Q: The target is the bacterial export chaperone SecB: MEQIKNSEFKFLGYRISKIECIIEDNFGVMSEKINHKINIINNFDSKNSRFVEVVLDISVKTESNSFNFFLQIKGGFEGNSEMDDILFKKLSQQNAPAILFPFARSIITSYTAQANIPPIILPALNFSQSN
The starting nanobody is: QVQLVESGGGLVQAGASLRLSCAASGSSANSRFARIGWYRQAPGKQRELVAAIIRNNGDTNYADSVKGRFTISRDRAKNMVYLQMNSLKPEDTAVYYCNFLHWYGGEFVASWGQGTQVTVSS

Here is the predicted structure of the unmutated complex.
């Protein structure tokens, strides 16, 4: 899972395509749990069969909706031209989200710190423990 | 598991100063990035944020109605937060509450003191 060599499955970089944050005036008055939801989309390229764009949609909000944060992060990944098709799909579905999520987690923590609220730290997530 | 004790309220004339203190104790009172703040509630009104400070780095923010008159500060070593209130107006009359907000166990946790009365007569 951590052991994919750059020459076999390359992370080409990421970008943040959307950030939305609403903090209501009543935020912080009551103790609140947060809920987070992560949606993963793989956009396999029709012309380059070893390129995939992996998209994470991450929603973080308090139960009362006094804090509501959304982040969309997109990463480009490319496999070796001779890579097995099944392996490429597995890496795209499991390894790519695992590579992207730490960037998103850091961005959420930094954003909440800059908003002068206690910084949120999302838990580590396992995208690949079918083995 | 933060306990907060406010002190320093009282009855004063318009234009006077008061200094409120908030002592924090308990197992989470040293949370690095807690937001510690003063709220106030006047009769018949909702509780409103007056000033807040981030425990570790000292970043502050203020309600527009108190900017330039009130100053929030902290003493990290003593787990104390202070609100210096200058040029008090009758409109500042309220119960003032200390609030401790931190991130713990996957959630935002808010703790409150019992409040201290500030009354400003004209």
């Amino acid at each position: 899972m951590e052991q994919i060599k750059n020459s076999e499955f390359k992370f080409l970089g990421y970008r943040i395509s959307k950030i939305e944050c609403i903090i209501e005036d009543n935020f912080g008055v009551m103790s609140e749990k947060i809920n987070h939801k992560i949606n993963i989309i793989n956009n396999f390229d029709s012309k380059n069969s070893r390129f995939v764009e992996v998209v994470l949609d991450i929603s973080v909000k308090t139960e009362s909706n006094s804090f509501n944060f959304f982040l969309q992060i997109k990463g480009g990944f490319e496999g070796n031209s001779e890579m097995d098709d099944i392996l490429f799909k597995k890496l795209s579905q499991q390894n790519a989200p695992a590579i992207l999520f730490p960037f998103a987690r850091s961005i959420i923590t930094s954003y909440t710190a800059q908003a002068n609220i206690p910084p949120i730290i999302l838990p580590a997530l396992n995208f690949s423990q079918s083995n | 598991q933060v306990q907060l004790v406010e002190s320093g309220g009282g009855l004063v004339q318009a234009g006077a100063s008061l200094r409120l203190s908030c002592a924090a104790s308990g197992s989470s009172a040293n949370s690095r990035f807690a937001r510690i703040g003063w709220y106030r509630q006047a009769p018949g009104k909702q509780r409103e944020l007056v000033a807040a400070i981030i425990r570790n780095n000292g970043d502050t923010n203020y309600a527009d109605s108190v900017k330039g008159r009130f100053t929030i500060s902290r003493d990290r070593a003593k787990n104390m937060v202070y609100l210096q209130m200058n040029s008090l107006k009758p409109e500042d009359t309220a119960v003032y509450y200390c609030n401790f907000l931190h991130w713990y166990g996957g959630e935002f946790v808010a703790s409150w003191g019992q409040g201290t009365q500030v009354t400003v007569s004209s």
Where do they meet?

A: Mostly along SecB residues 27 to 34 and 116 to 120, numbering each chain sequentially, with no antibody scheme. In the nanobody's CDR3, Phe108 nestles among SecB's Phe27, Ile34, Thr62, Pro118 and Ile120, with binder residues Leu101 and Trp103 alongside. CDR1 covers the target's Pro118 and Pro119, and CDR2 reaches its Asn116. All structures and outcomes here are computed, with no experiment behind them.

Q: What do R35S, N99K and G106A do together?

A: This mutant is predicted to bind far worse. Originally, Arg35 in CDR1 rests on SecB's Pro118, while Asn99 and Gly106 in CDR3 only graze the target. No reliable binding arrangement emerges afterward, and no single substitution can be blamed.

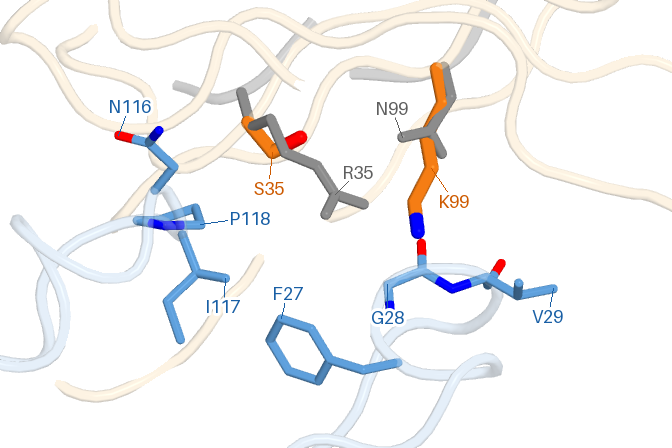
R35S and N99K overlaid on the earlier pose near SecB's Gly28 and Pro118, with old side chains gray, new ones orange and target residues blue. Dashes in these pictures mark polar contacts in a single prediction; the text follows the consensus of the predictions, so the two can differ.

Q: And E107R alone, in CDR3?

A: Computed binding goes down sharply. Glu107 lies against SecB's Lys33, and with arginine the nanobody has no convincing placement. Turning a negative charge positive beside a lysine probably replaces attraction with repulsion.

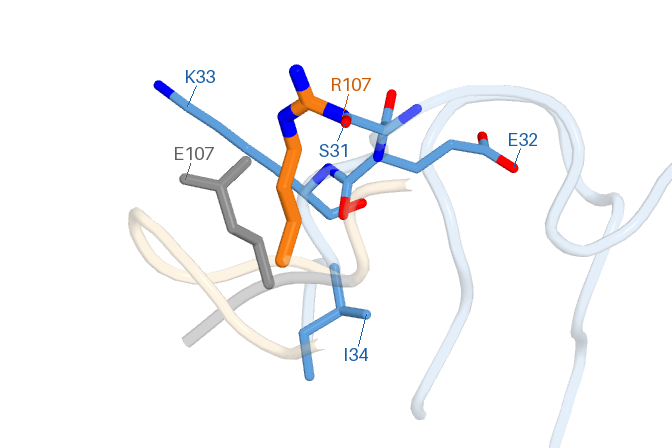
E107R overlaid on the earlier pose, beside SecB's Glu32 and Lys33.

Q: What about G106A, E107K and F108M?

A: The modelled interface deteriorates badly. The nanobody sits differently, with Met108 against SecB's Leu12, Phe51 and Gly76, Ala106 against its Ser17, and Lys107 grazing its Glu53. Losing the aromatic ring or reversing the charge could each unsettle the original fit.

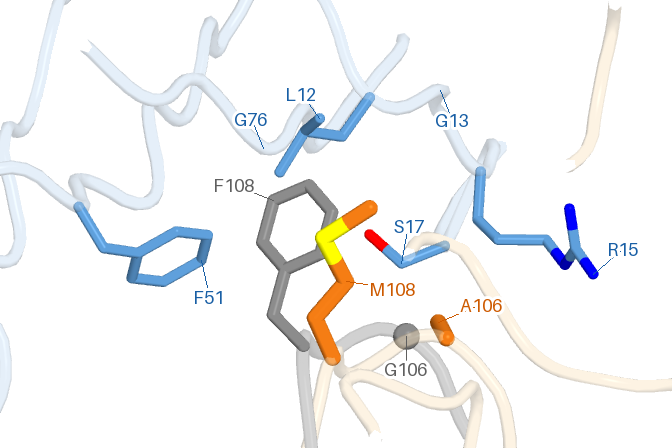
F108M and G106A near SecB's Leu12, Ser17 and Phe51, with the old binder overlaid on the new pose.

Q: How do L101V, H102F and F108W fare?

A: They score far below the start, with no dependable pose. Leu101 normally contacts SecB's Phe27, Gly28 and Pro118, and the binder's His102 brushes that proline. Shortening residue 101 while enlarging 102 and 108 may spoil a close fit.

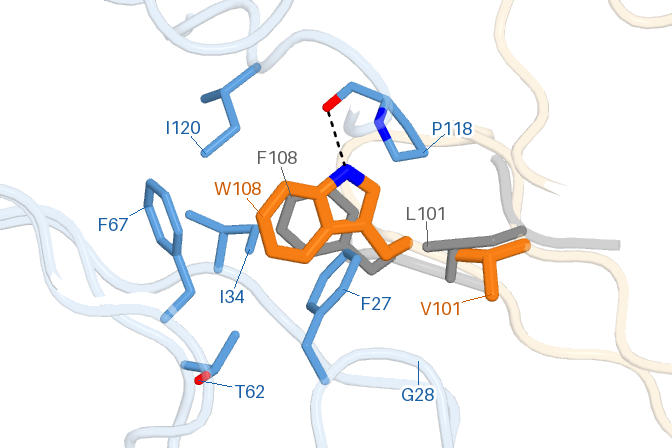
F108W and L101V among SecB's Phe27, Ile34 and Pro118.

Q: What happens with F33N, R35E and F108G?

A: These are predicted to impair binding severely, leaving the nanobody's position uncertain. Glycine removes the ring that fills the hydrophobic patch, a plausible cause, although the CDR1 side chains resting on SecB's Pro118 and Pro119 change too.

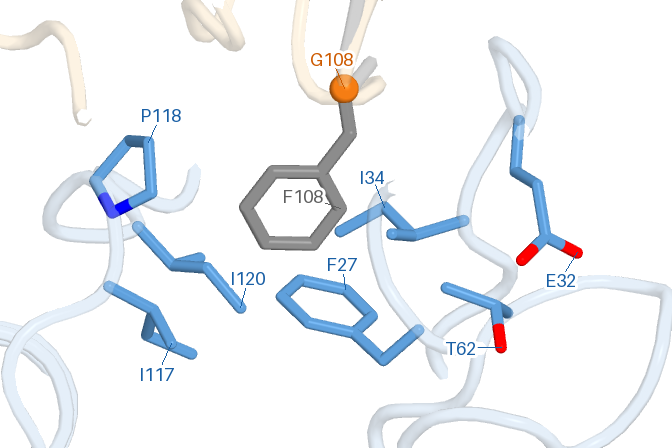
F108G overlaid on the earlier pose, facing SecB's Phe27, Ile34 and Ile120.

Q: And D59N, in CDR2?

A: The modelled interface improves, making this mutant the running best. Asp59 hardly reaches SecB's Asn116, whereas Asn59 hydrogen-bonds to it. An amide can donate hydrogen bonds as well as accept them, which likely makes it a better partner than the similarly sized carboxylate.

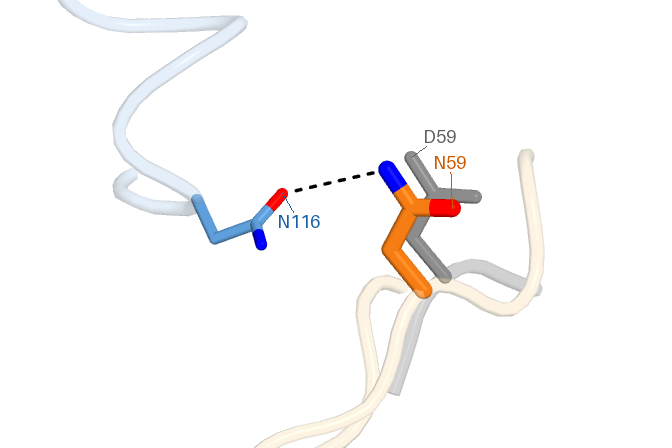
D59N beside SecB's Asn116.

Q: With Asn59 carried forward, what do R35V, E107H and F108H give?

A: Much worse predicted binding. Val35 contacts SecB's Ile117 and Pro118, and His107 its Glu32 and Lys33. His108 loses the target's Thr62 but hydrogen-bonds to its Pro118 backbone. With contacts gained elsewhere too, these changes do not explain the drop, though histidine may be too polar for this patch.

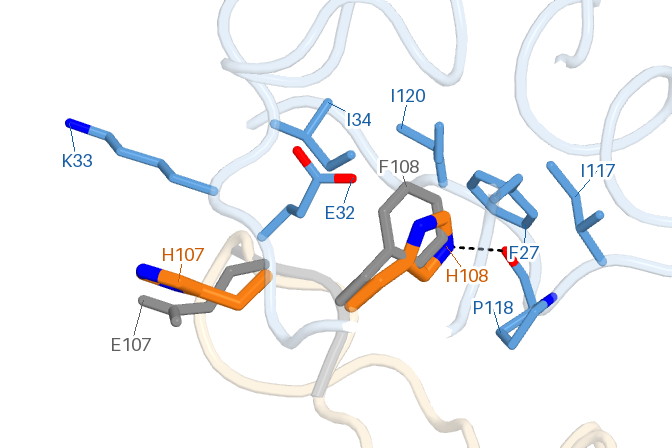
F108H and E107H near SecB's Phe27, Lys33 and Pro118.

Q: How about F33L, W103S and F108Y?

A: Computed binding stays about level, so the running best stands. Tyr108 keeps the phenylalanine's contacts and adds a hydrogen bond to SecB's Pro118 backbone. Ser103 trades packing against the target's Ile34 and Ile120 for a bond to the backbone of its Pro119, which the binder's Leu33 still covers. Gains and losses may cancel.

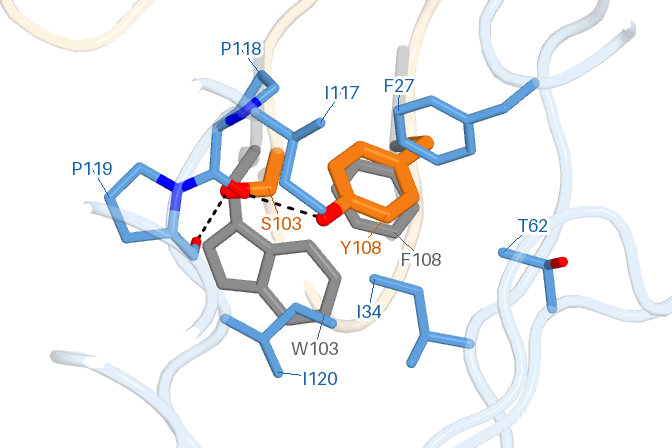
F108Y and W103S near SecB's Ile34, Pro118 and Pro119.

Q: What comes of W103F, G106M and E107W?

A: This mutant is predicted to bind better and becomes the running best. Phe103 retains SecB's Ile34 and Ile120 and adds Ile121. Met106 lies against the target's Ile34 and Pro123, pairing backbones with Ile34, while Trp107 spreads across its Ser31, Glu32 and Lys33. Broader packing probably helps, but the credit cannot be divided.

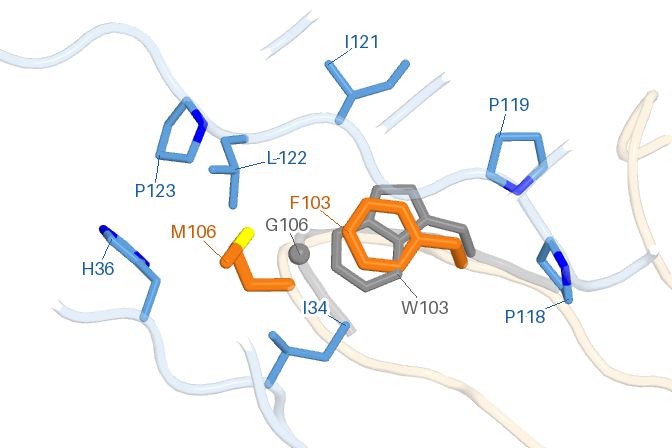
W103F and G106M near SecB's Ile34, Ile121 and Pro123.

Q: From there, what about F103Y, G105D and W107E?

A: The prediction hardly moves, and none is kept. Tyr103 adds a hydrogen bond to SecB's Ile121 backbone, Glu107 reaches only the target's Lys33, and Asp105 makes no lasting contact. The new bond might offset the smaller footprint at position 107.

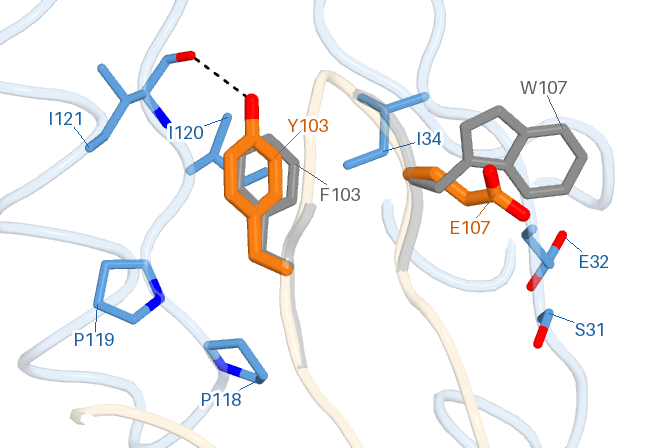
F103Y and W107E near SecB's Glu32, Ile34 and Ile121.

Q: And F33L, R35K and N99S?

A: Computed binding falls steeply, and no trustworthy pose remains. In the running best, Asn99 hydrogen-bonds to SecB's Gly28 backbone, which serine may be too short to reach. Lys35 keeps the positive charge but lacks arginine's flat end group, which may matter against the target's Pro118.

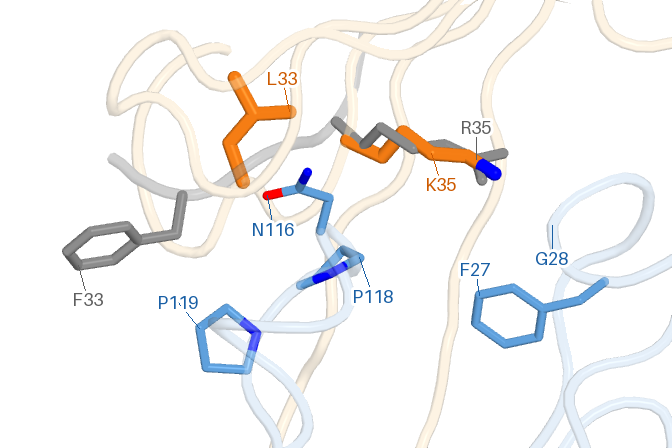
R35K and F33L overlaid on the earlier pose, by SecB's Pro118 and Pro119.

Q: What do F33E, R35I and L101D do?

A: The mutant scores far below the running best and cannot be placed with confidence. Acidic groups replace nonpolar side chains facing SecB's Pro119, Phe27 and Pro118. Burying unpaired charges is probably costly, and the binder loses Arg35 as well.

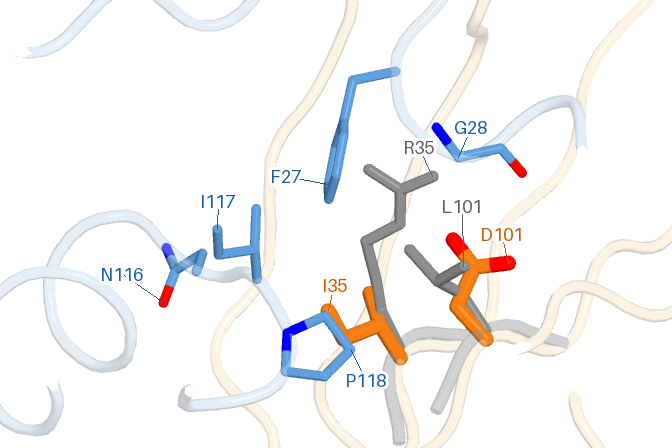
R35I and L101D overlaid on the earlier pose, by SecB's Phe27 and Pro118.

Q: How does G105E fare alone?

A: Predicted binding is essentially unchanged, so Gly105 stays. Neither residue at this CDR3 position holds a contact with SecB. Nearby, Met106 picks up the target's His36 and Phe108 its Phe67, without evident benefit.

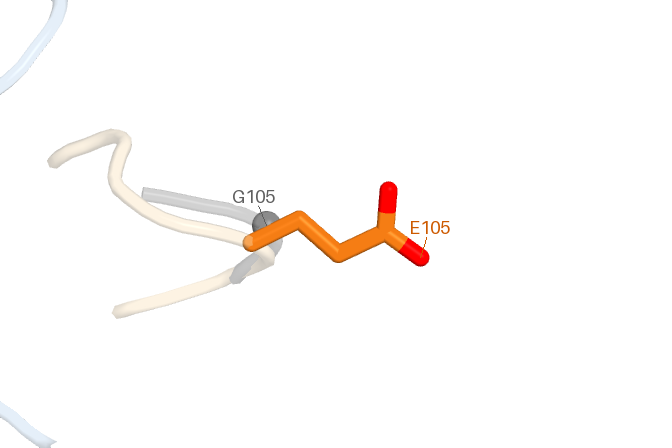
G105E, with no target residue close enough to draw.

Q: What about L101V, F103L and V109G?

A: They are predicted to impair binding. Val101 keeps the leucine's partners, and position 109 still just brushes SecB's Ser31. Leu103, however, only skims the target's Ile34, Ile120 and Ile121, where phenylalanine packs. That looser fit may be responsible, as may extra loop flexibility from glycine.

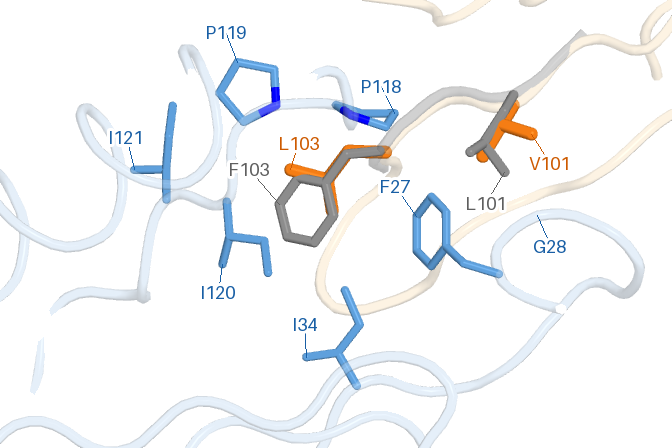
F103L and L101V near SecB's Phe27, Ile34 and Ile120.

Q: And I54Y, in CDR2?

A: The modelled interface deteriorates greatly. Tyr54 still meets SecB's Asn116, but the binder's Asn59 loses its hydrogen bond there, and its Phe33 and Arg35 come off the target's prolines. The bulky ring seems to displace its neighbors, and new contacts from the binder's Ala34 and Arg35 do not compensate.

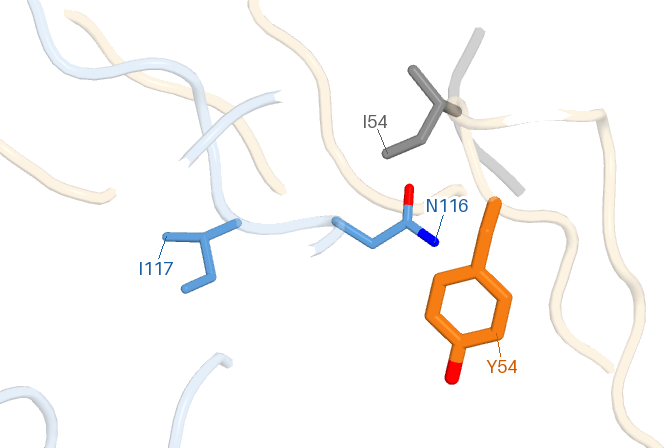
I54Y beside SecB's Asn116 and Ile117.

Q: What happens with F33N, I54L and V109L?

A: Computed binding goes up, giving a new running best. Asn33 stays against SecB's Pro119 and hydrogen-bonds to its backbone. Leu54 reaches the target's Ala113 as well as Asn116, while Leu109 remains peripheral. Framework Tyr39 gains a bond to SecB's Phe27 backbone, the binder's Asn56 meets the target's Pro119, and Asn59 now bonds through its own backbone. CDR1 and CDR2 appear to seat better, though no substitution is isolated.

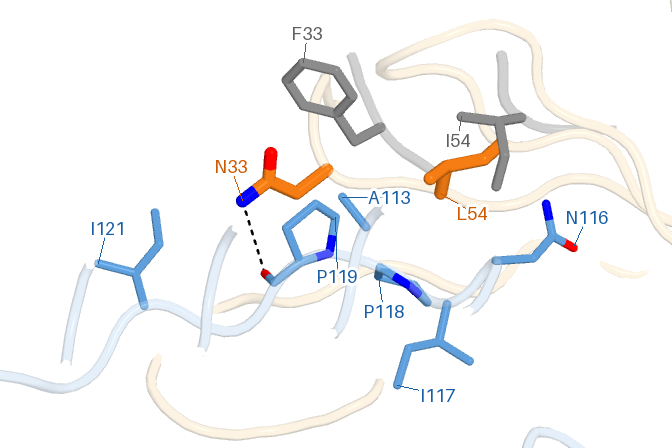
I54L and F33N near SecB's Ala113, Asn116 and Pro119.

Q: And G58S on that background?

A: It scores about the same and is not kept. This CDR2 position has no persistent target contact either way. Arg35 gains SecB's Asn116 and Leu54 its Ile117, but the binder's Asn33 loses its hydrogen bond.

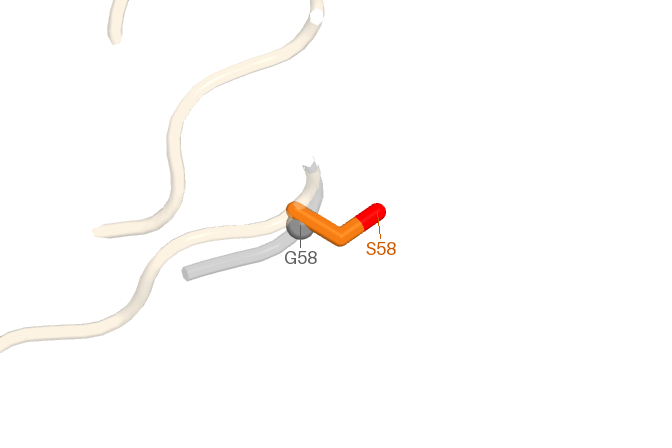
G58S, with no target residue near enough to show.

Q: Which design is best overall?

A: The one carrying F33N, I54L, D59N, W103F, G106M, E107W and V109L: QVQLVESGGGLVQAGASLRLSCAASGSSANSRNARIGWYRQAPGKQRELVAAILRNNGNTNYADSVKGRFTISRDRAKNMVYLQMNSLKPEDTAVYYCNFLHFYGMWFLASWGQGTQVTVSS
It is predicted to bind far better than the start, with a confidently modelled interface.

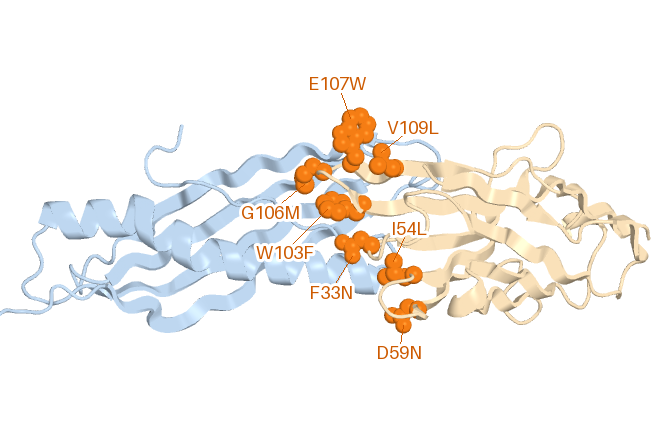
The whole final complex, with SecB pale blue, the nanobody pale orange and side chains that differ from the start as orange spheres.

Q: So what does SecB want from a binder?

A: The predictions favor a hydrophobic CDR3 whose backbone hydrogen-bonds to SecB's Glu32 and Ile34. Phe108 is its center, with tyrosine tolerated in one combination, and Leu101 sits beside it. Phe103, Met106 and Trp107 together extend the packing over the target's isoleucines and along its strand.

Around that core, they favor amides at binder positions 33, 59 and 99 for hydrogen bonding, and a medium aliphatic side chain at 54. Arg35 looks worth keeping: every mutant replacing it scores far lower, though always alongside other substitutions. Positions 58 and 105 appear to offer little.

They disfavor a positive charge at binder position 107 and a bulky ring at 54. Less certainly, since these substitutions come in groups, they also argue against aspartate at 101, leucine at 103, and glycine, methionine, histidine or tryptophan at 108.